Mutating a helical minibinder against allophanate hydrolase 2 subunit 2

Our starting design was a 73-residue minibinder that laid two helices across a loop-rich surface of its target, allophanate hydrolase 2 subunit 2 from Flavobacteriaceae.

The target sequence, possibly one domain of the protein: MEVYVGPEFENLTDAQQKKLLSIRFTISNNNSRMGYQLNENFQNNLEAIITGPVIPGTVQLTPSGKLIVLMRDCQTTGGYPRVLQLSETAINSLSQKYTGQAISFKLSK

The starting binder: SLQREFERYLRRMRRKFSRWPRRLSERQRRLIENFVVYLKAARRYFRGRASEEFLRLLDETIERYERLLEENQ

A model of the two together, with the target as the first chain:
């Protein structure tokens, strides 16, 4: 999945940033036009943000370690760090994937 | 609406960055870089989905912070 860094990507440690871009994630049963939750828990020390806008393809990371990729019917605001942003091509590719399929994130140039 | 949420976000971020010193730390520079990257993704999303006034605001904001980053290289 081609991604750009999100506004709060810098709030991750260098180790967490590398790990986020190397882990093989799997799509959970919680997937819809609103969002795709990933199965793997991603440990972090991030705090909730003041409400900020999200767009389709925004990857949110909760303090509890859940990764959620927002999709085309997503809500317009969220209180969680926005760590990555999918490209338009990656959003389309993700929408065609099924529960249990593996994905990984690759930084765009 | 998402456009209105983004307008509030842009105002909030402009206010936040205005409090930073003229000479940015490496971390502050990267935070602004990441903000610009996110605005460019938003600009691509809003193409054909937002008012011309809002698209101009996005473009002006991107240009403003790209200039700031150039000054801090």
């Amino acid at each position: 999945m081609e991604v750009y860094v999100g506004p709060e990507f810098e709030n991750l440690t260098d180790a967490q940033q590398k790990k986020l871009l190397s882990i093989r994630f799997t799509i959970s049963n919680n997937n819809s036009r609103m969002g795709y939750q990933l199965n793997e828990n991603f440990q972090n020390n991030l705090e909730a943000i003041i409400t900020g806008p999200v767009i389709p393809g925004t990857v949110q990371l909760t303090p509890s370690g859940k990764l959620i990729v927002l999709m085309r019917d997503c809500q317009t605001t969220g209180g969680y760090p926005r760590v990555l942003q999918l490209s338009e091509t990656a959003i389309n590719s993700l929408s065609q994937k099924y529960t249990g399929q593996a994905i990984s994130f690759k930084l765009s140039k | 609406s998402l456009q209105r949420e983004f307008e509030r976000y842009l105002r909030r971020m402009r206010r936040k960055f205005s409090r930073w010193p003229r000479r940015l730390s490496e971390r502050q520079r990267r935070l602004i870089e990441n903000f610009v990257v996110y605005l460019k993704a938003a600009r691509r999303y809003f193409r054909g989905r937002a008012s011309e006034e809002f698209l101009r605001l996005l473009d002006e904001t991107i240009e403003r912070y790209e200039r700031l980053l150039e000054e801090n290289q």

On the binder's first helix, F6 and Y9 rested against target P53, while L2 and E5 reached target T76 and T77. On the second, Y38 lay among target P7, I55 and R82, Y45 met target I55 and P56, and R30 formed a salt bridge with target E10. All structures and binding outcomes here were computed, not measured.

We begin with A42L, on the second helix, where alanine only grazed target I55. The variant was predicted to bind as tightly as the running best, so the starting design stayed. Leucine reached target P53 and I55, but binder L2 came away from target T76, among other changes. Gains and losses may have cancelled.

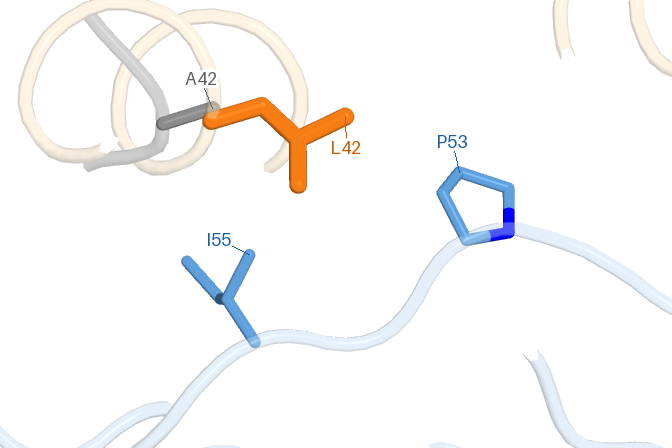
A42L beside target P53 and I55, with the old side chain gray, the new one orange and target residues blue. Throughout, dashed lines are the polar contacts of just the one model drawn; the text follows the consensus of the predictions, so the two can differ.

Consider R44Y, at a second-helix arginine that brushed target Y4. Relative to the running best, predicted affinity was neither raised nor lowered, and arginine stayed. The tyrosine lay against target E88, while binder Y45 lost touch with target I55, plausibly an even trade.

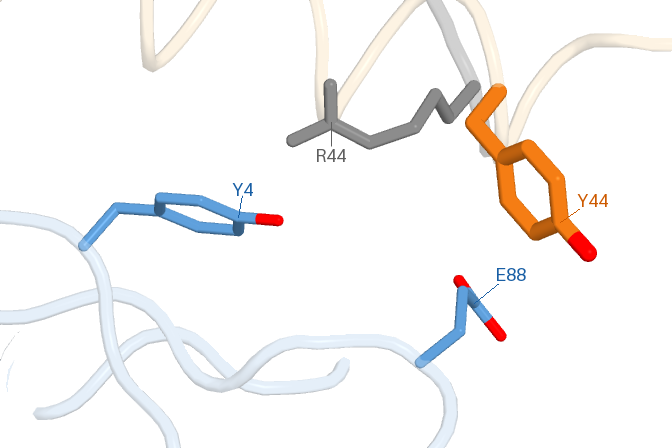
R44Y with target Y4 and E88.

V37T changed a second-helix valine that sat against target Y4. Versus the running best, this variant was predicted to be the stronger binder, and it was carried forward. Threonine still touched Y4, and binder R12 lost its hydrogen bond to the backbone of target T51, so the contacts don't explain the gain. Threonine resembles valine in shape, and its hydroxyl may suit a partly exposed site.

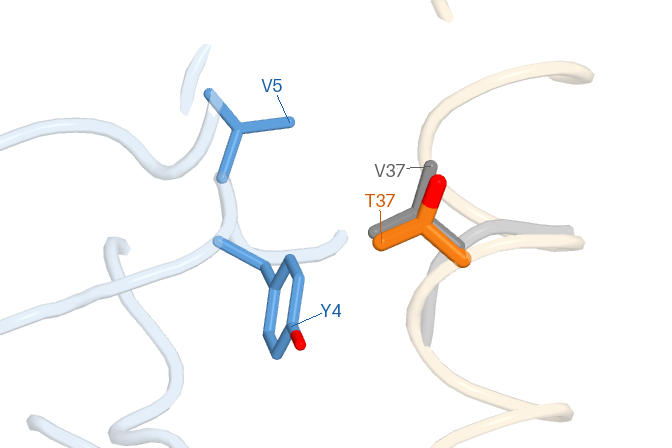
V37T with target Y4 and V5.

L10I altered a first-helix leucine with no lasting contact with the target. Applied to this binder, it yielded tighter predicted binding and joined V37T in the running best. Isoleucine stayed off the target too, though binder R12 now leaned on target I50. Any benefit was presumably indirect, perhaps through how the helices fitted together.

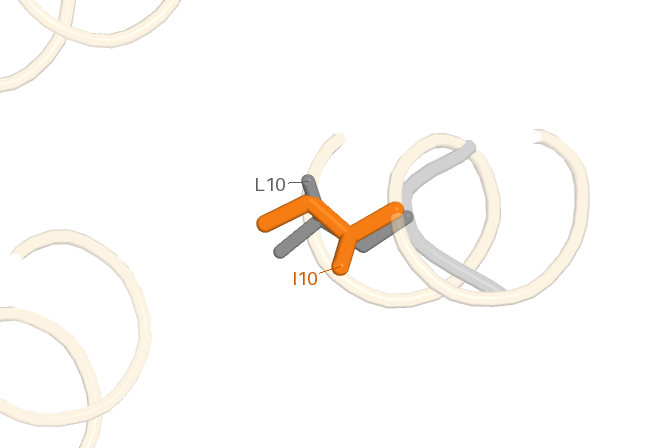
L10I, with no target residue near enough to be drawn.

Next came L2I+L31P+Y38E. Binder L2 touched target P53 and T76, and binder L31 touched target E10. Binder Y38 nestled among target P7, I55 and R82, hydrogen bonding to target T58 and the P53 backbone. Compared with the running best, the combination was predicted to reduce affinity sharply, and it was dropped.

The binder shifted. Its I2 met target I55 and T76, its P31 held no contact, and its E38 formed a salt bridge with target R82 but lacked the tyrosine's hydrogen bonds. Proline tends to disrupt helices, and a partly buried charge can be costly, though neither cause was isolated.

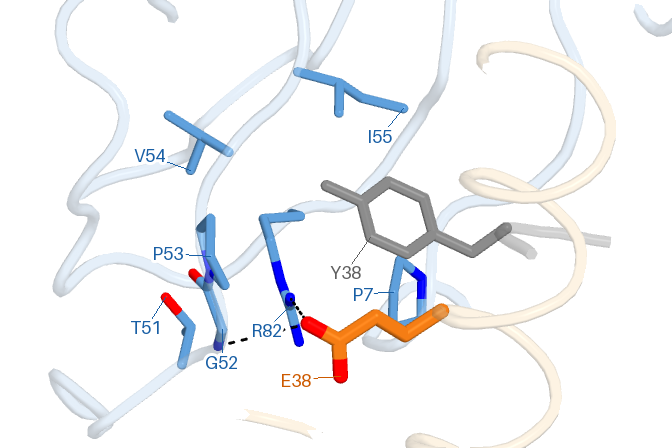
Y38E with target P7, T51, G52, P53, V54, I55 and R82.

Let's talk about Y9V, where the first-helix tyrosine lay against target P53 and R82. It hurt predicted binding badly and was discarded. Valine touched only P53, and the binder adopted a different pose. A short, branched side chain probably could not supply the broad surface that a ring offers to a proline.

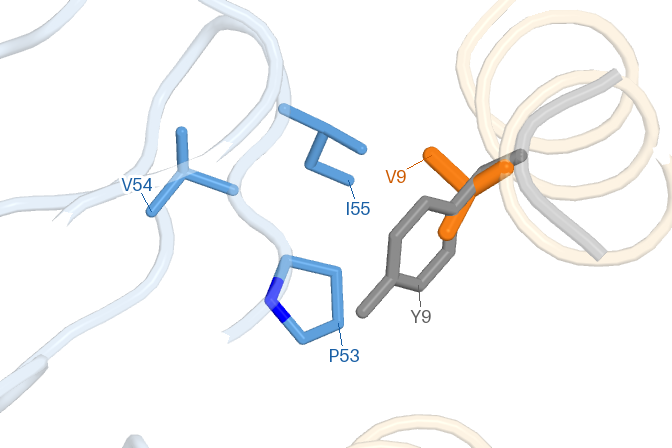
Y9V with target P53, V54 and I55, the old binder laid onto the new pose.

A42L then returned, now on the design carrying L10I+V37T, where alanine still just grazed target I55. The modelled complex held together far less tightly than the running best, and alanine stayed. This time leucine hardly reached I55, while binder E5, Y9 and R12 lost their packing against target T77, R82 and I50, respectively. The extra bulk may have unsettled the first helix. A mutation tolerated in one background can be costly in a close relative.

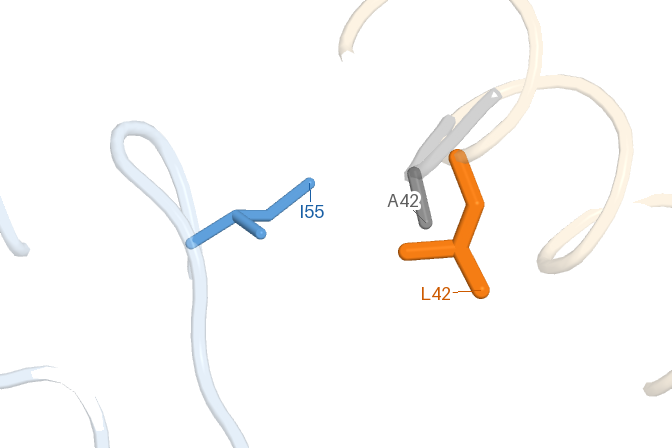
A42L with target I55.

Consider E33R+Y38Q+A41L, all on the second helix. Binder E33 had no stable partner on the target, binder Y38 occupied its site among target P7, I55 and R82, and binder A41 touched target Q85. Predicted affinity was raised, and this variant became the running best.

The new arginine formed a salt bridge with target E10. Glutamine gave up target I55 and T58 but kept P7, R82 and the hydrogen bond to the P53 backbone, while leucine spanned target Y4 and Q85. Charge pairing and fuller packing could both have helped, but the credit belongs to the set.

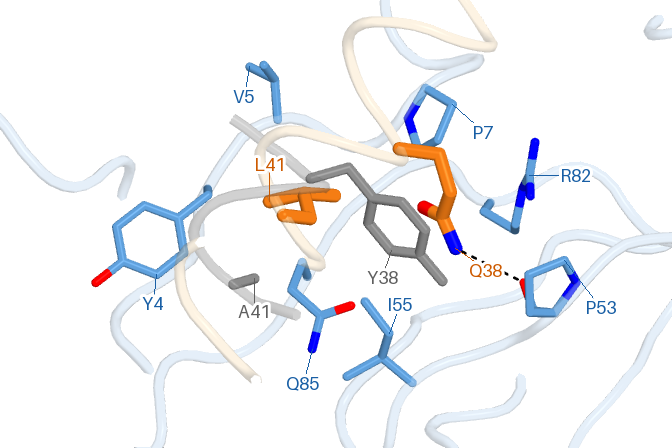
Y38Q+A41L with target Y4, V5, P7, P53, I55, R82 and Q85.

K16E reversed the charge of a first-helix lysine resting on target I50. Versus the running best, it was predicted to be an equally good binder, and lysine was retained. Glutamate made no persistent contact, which suggests that this touch on I50 contributed little.

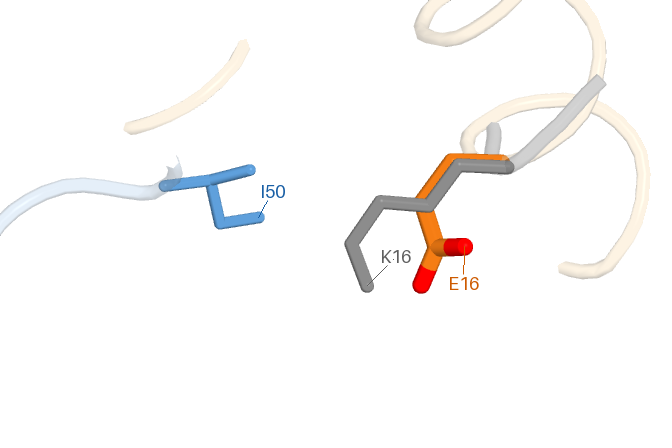
K16E with target I50.

R49K lay in a binder loop, where arginine paired with target E88 but also sat near the positive charge of target R72. The mutation yielded a binder computed to be equivalent to the running best and was not adopted. Lysine kept the salt bridge without the close approach to R72, so that repulsion was probably minor.

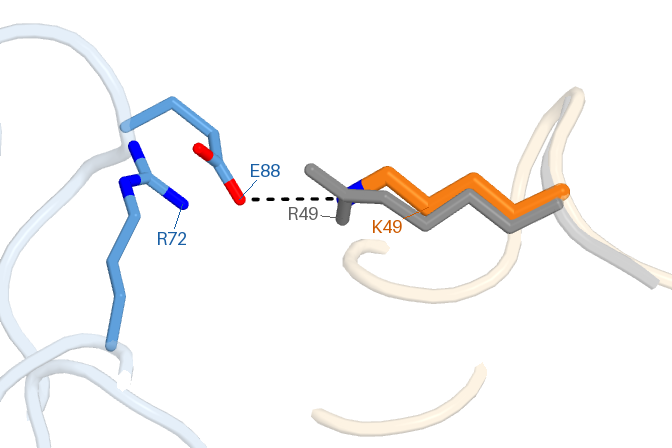
R49K with target R72 and E88.

In E5Y+R44L+Y45V, the original glutamate touched target T77, the arginine target Y4, and the tyrosine target I55 and P56. Compared with the running best, the variant was predicted to reduce affinity greatly and was set aside. It could not be placed reliably on the target, leaving no new contacts to interpret. Losing the ring at binder position 45 is one possible cause, inseparable here from the other mutations.

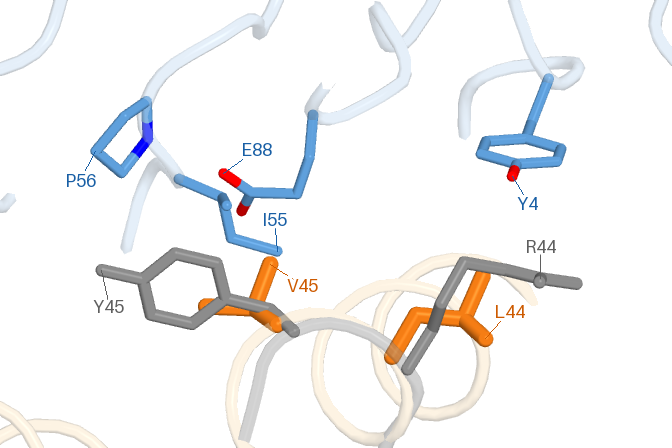
R44L+Y45V with target Y4, I55, P56 and E88, the variant laid onto the earlier design's pose.

Let's talk about R44K, at that same arginine against target Y4. It didn't appreciably change predicted binding, and the running best stood. Lysine also lay against Y4, presumably because either long side chain can present its hydrocarbon stretch to the ring.

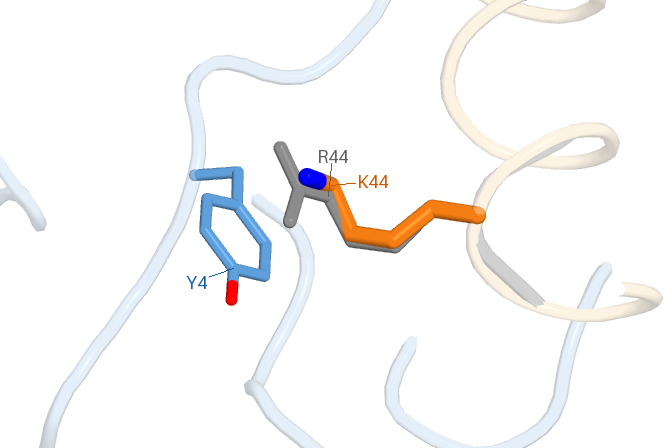
R44K with target Y4.

Y9F removed the hydroxyl from a binder tyrosine that by now covered target G52 and P53. The variant was expected to bind as tightly as the running best, and tyrosine stayed. Phenylalanine preserved both contacts. Set beside the earlier valine result, this suggests that the ring mattered and the hydroxyl was dispensable.

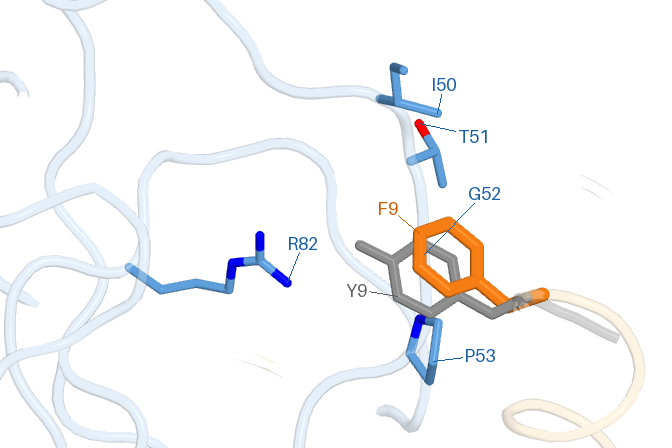
Y9F with target I50, T51, G52, P53 and R82.

Consider E5L+R33K+N34R. Binder E5 touched target T77, and binder R33 paired with target E10. Binder N34 sat against target P7 and E8, hydrogen bonding to target N11 and the P7 backbone. Relative to the running best, predicted affinity was lowered, and the variant was dropped.

Leucine touched target T76, lysine kept the E10 salt bridge, and arginine gained one with target E8. However, the asparagine's hydrogen bonds vanished, and binder M13 and K16 left target I50. The new charge pair may have been poor compensation for a short, well-fitted polar side chain.

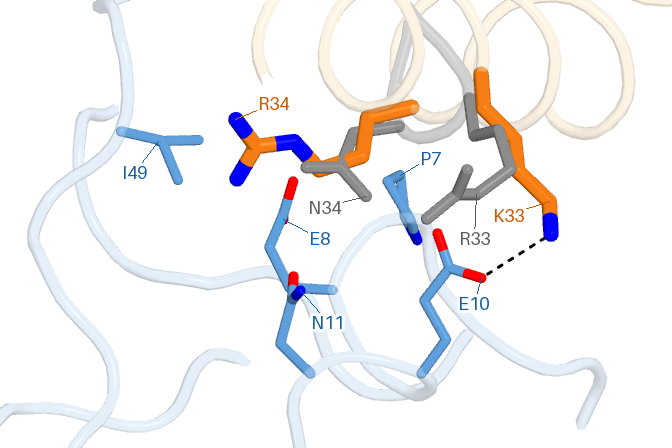
R33K+N34R with target P7, E8, E10, N11 and I49.

R30K changed a second-helix arginine that now leaned on target N11. Versus the running best, the variant was modelled as an equally good binder, so arginine remained. Lysine made the same contact, which apparently needed nothing unique to arginine.

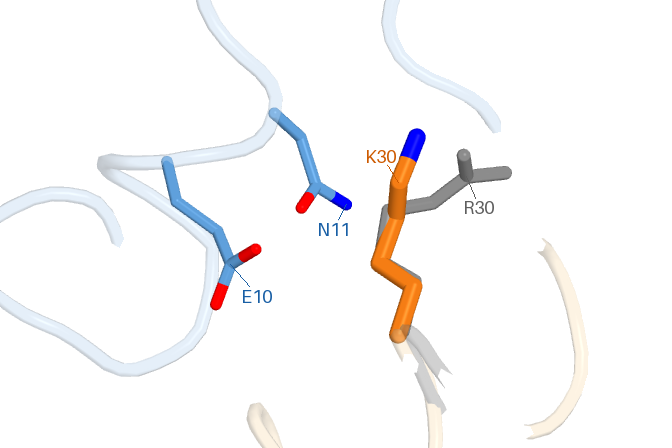
R30K with target E10 and N11.

F6Q+T37V+A42G involved both helices. The phenylalanine covered target P53 and I55, the threonine now touched target P7, and the alanine skimmed I55. Together the mutations yielded a looser predicted binder than the running best and were not kept.

Glutamine held only P53, valine met target G6 and P7, and glycine had no lasting contact. Binder N34 also lost its hydrogen bond to target N11. Any of the mutations could have contributed, since they removed a ring, reversed an earlier gain and put a flexible glycine into a helix.

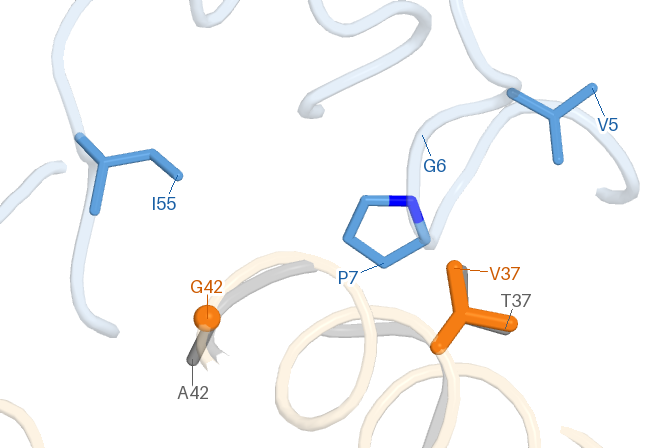
T37V+A42G with target V5, G6, P7 and I55.

Then came R12S+Q38E+R44I. Binder R12 hydrogen bonded to the backbone of target T51, binder Q38 did likewise with target P53, and binder R44 rested on target Y4. Compared with the running best, this set was predicted to reduce affinity and was left behind.

Serine lost contact with the target, while isoleucine kept Y4. Glutamate again paired with target R82 and lacked the bond to P53. Unlike tyrosine or glutamine, a charged glutamate cannot donate a hydrogen bond to a backbone carbonyl. That could explain both variants containing it, although it was never tried alone.

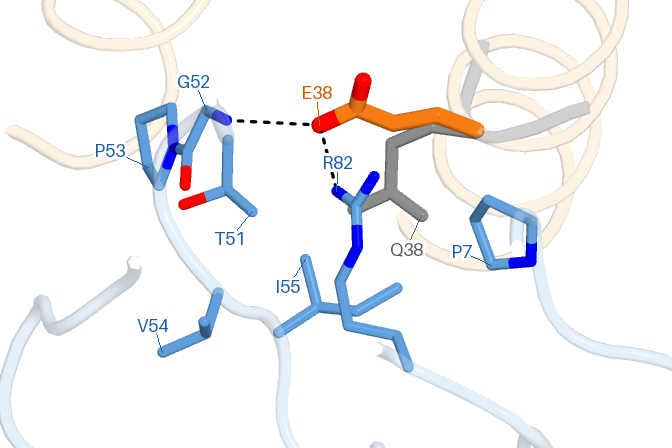
Q38E with target P7, T51, G52, P53, V54, I55 and R82.

Let's talk about Y45W, where the second-helix tyrosine lay over target I55 and P56. It left predicted binding about level with the running best, and tyrosine stayed. Tryptophan covered the same residues, so this nonpolar patch seemed to accept a larger ring without rewarding it.

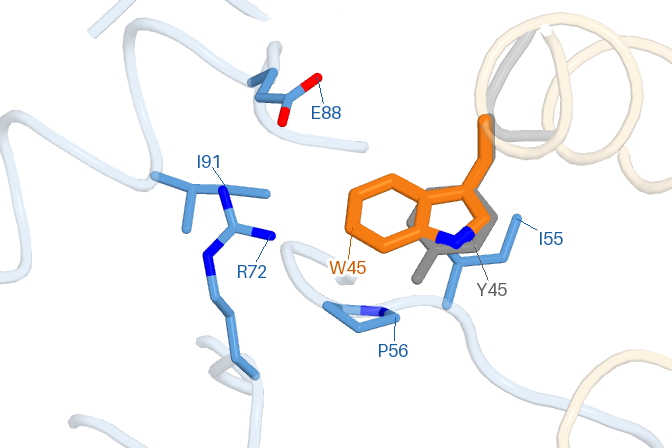
Y45W with target I55, P56, R72, E88 and I91.

R12Q replaced the first-helix arginine that hydrogen bonded to the backbone of target T51. The modelled complex was about as tight as that of the running best, which was retained. Glutamine only brushed target I50 and T51, so the hydrogen bond was probably worth little, perhaps because water could replace it.

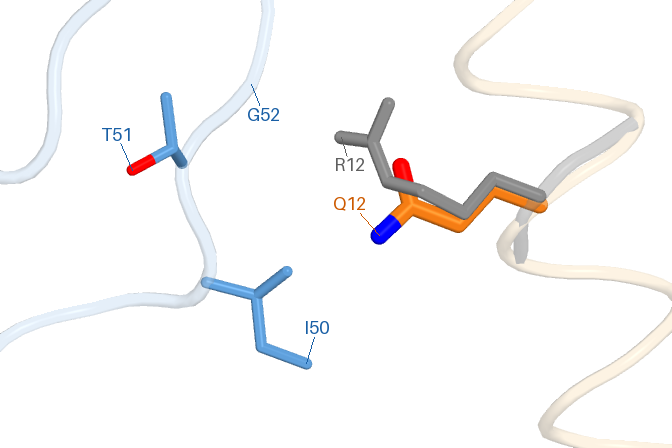
R12Q with target I50, T51 and G52.

The best design overall therefore carried L10I+E33R+V37T+Y38Q+A41L. It was predicted to bind far better than the start, with a confidently modelled interface.

Its sequence: SLQREFERYIRRMRRKFSRWPRRLSERQRRLIRNFVTQLKLARRYFRGRASEEFLRLLDETIERYERLLEENQ

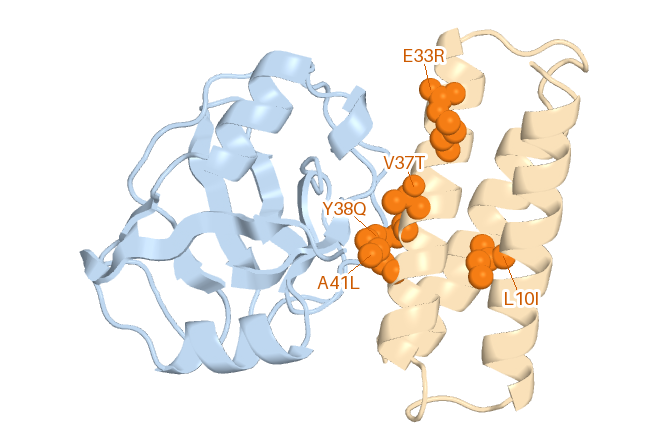
The final complex, with the target pale blue, the binder pale orange and side chains that differ from the start as orange spheres.

So what did this target want from a binder? The predictions favored rings over its nonpolar P53, I55 and P56. The clearest case was binder position 9, where tyrosine or phenylalanine served and valine did not. Binder position 45 accepted tyrosine or tryptophan, and the rings there and at position 6 were removed only in combinations, which fared worse.

Along the binder's second helix, the predictions favored small or neutral polar side chains near target P7: threonine at 37 and, less certainly, asparagine at 34 and a hydrogen bond donor at 38 for the target's P53 backbone. Glutamine at 38 was favored as part of a set, with arginine at 33 facing target E10 and leucine at 41 against target Y4 and Q85. Away from the interface, isoleucine was preferred at binder position 10, while positions 12, 16, 30, 44 and 49 tolerated the single substitutions tried.

The predictions argued for keeping alanine at binder position 42, where leucine was neutral at best. On the weaker evidence of combined mutations, they discouraged proline or glycine in the second helix, and trading the backbone hydrogen bonds made by binder positions 34 and 38 for salt bridges.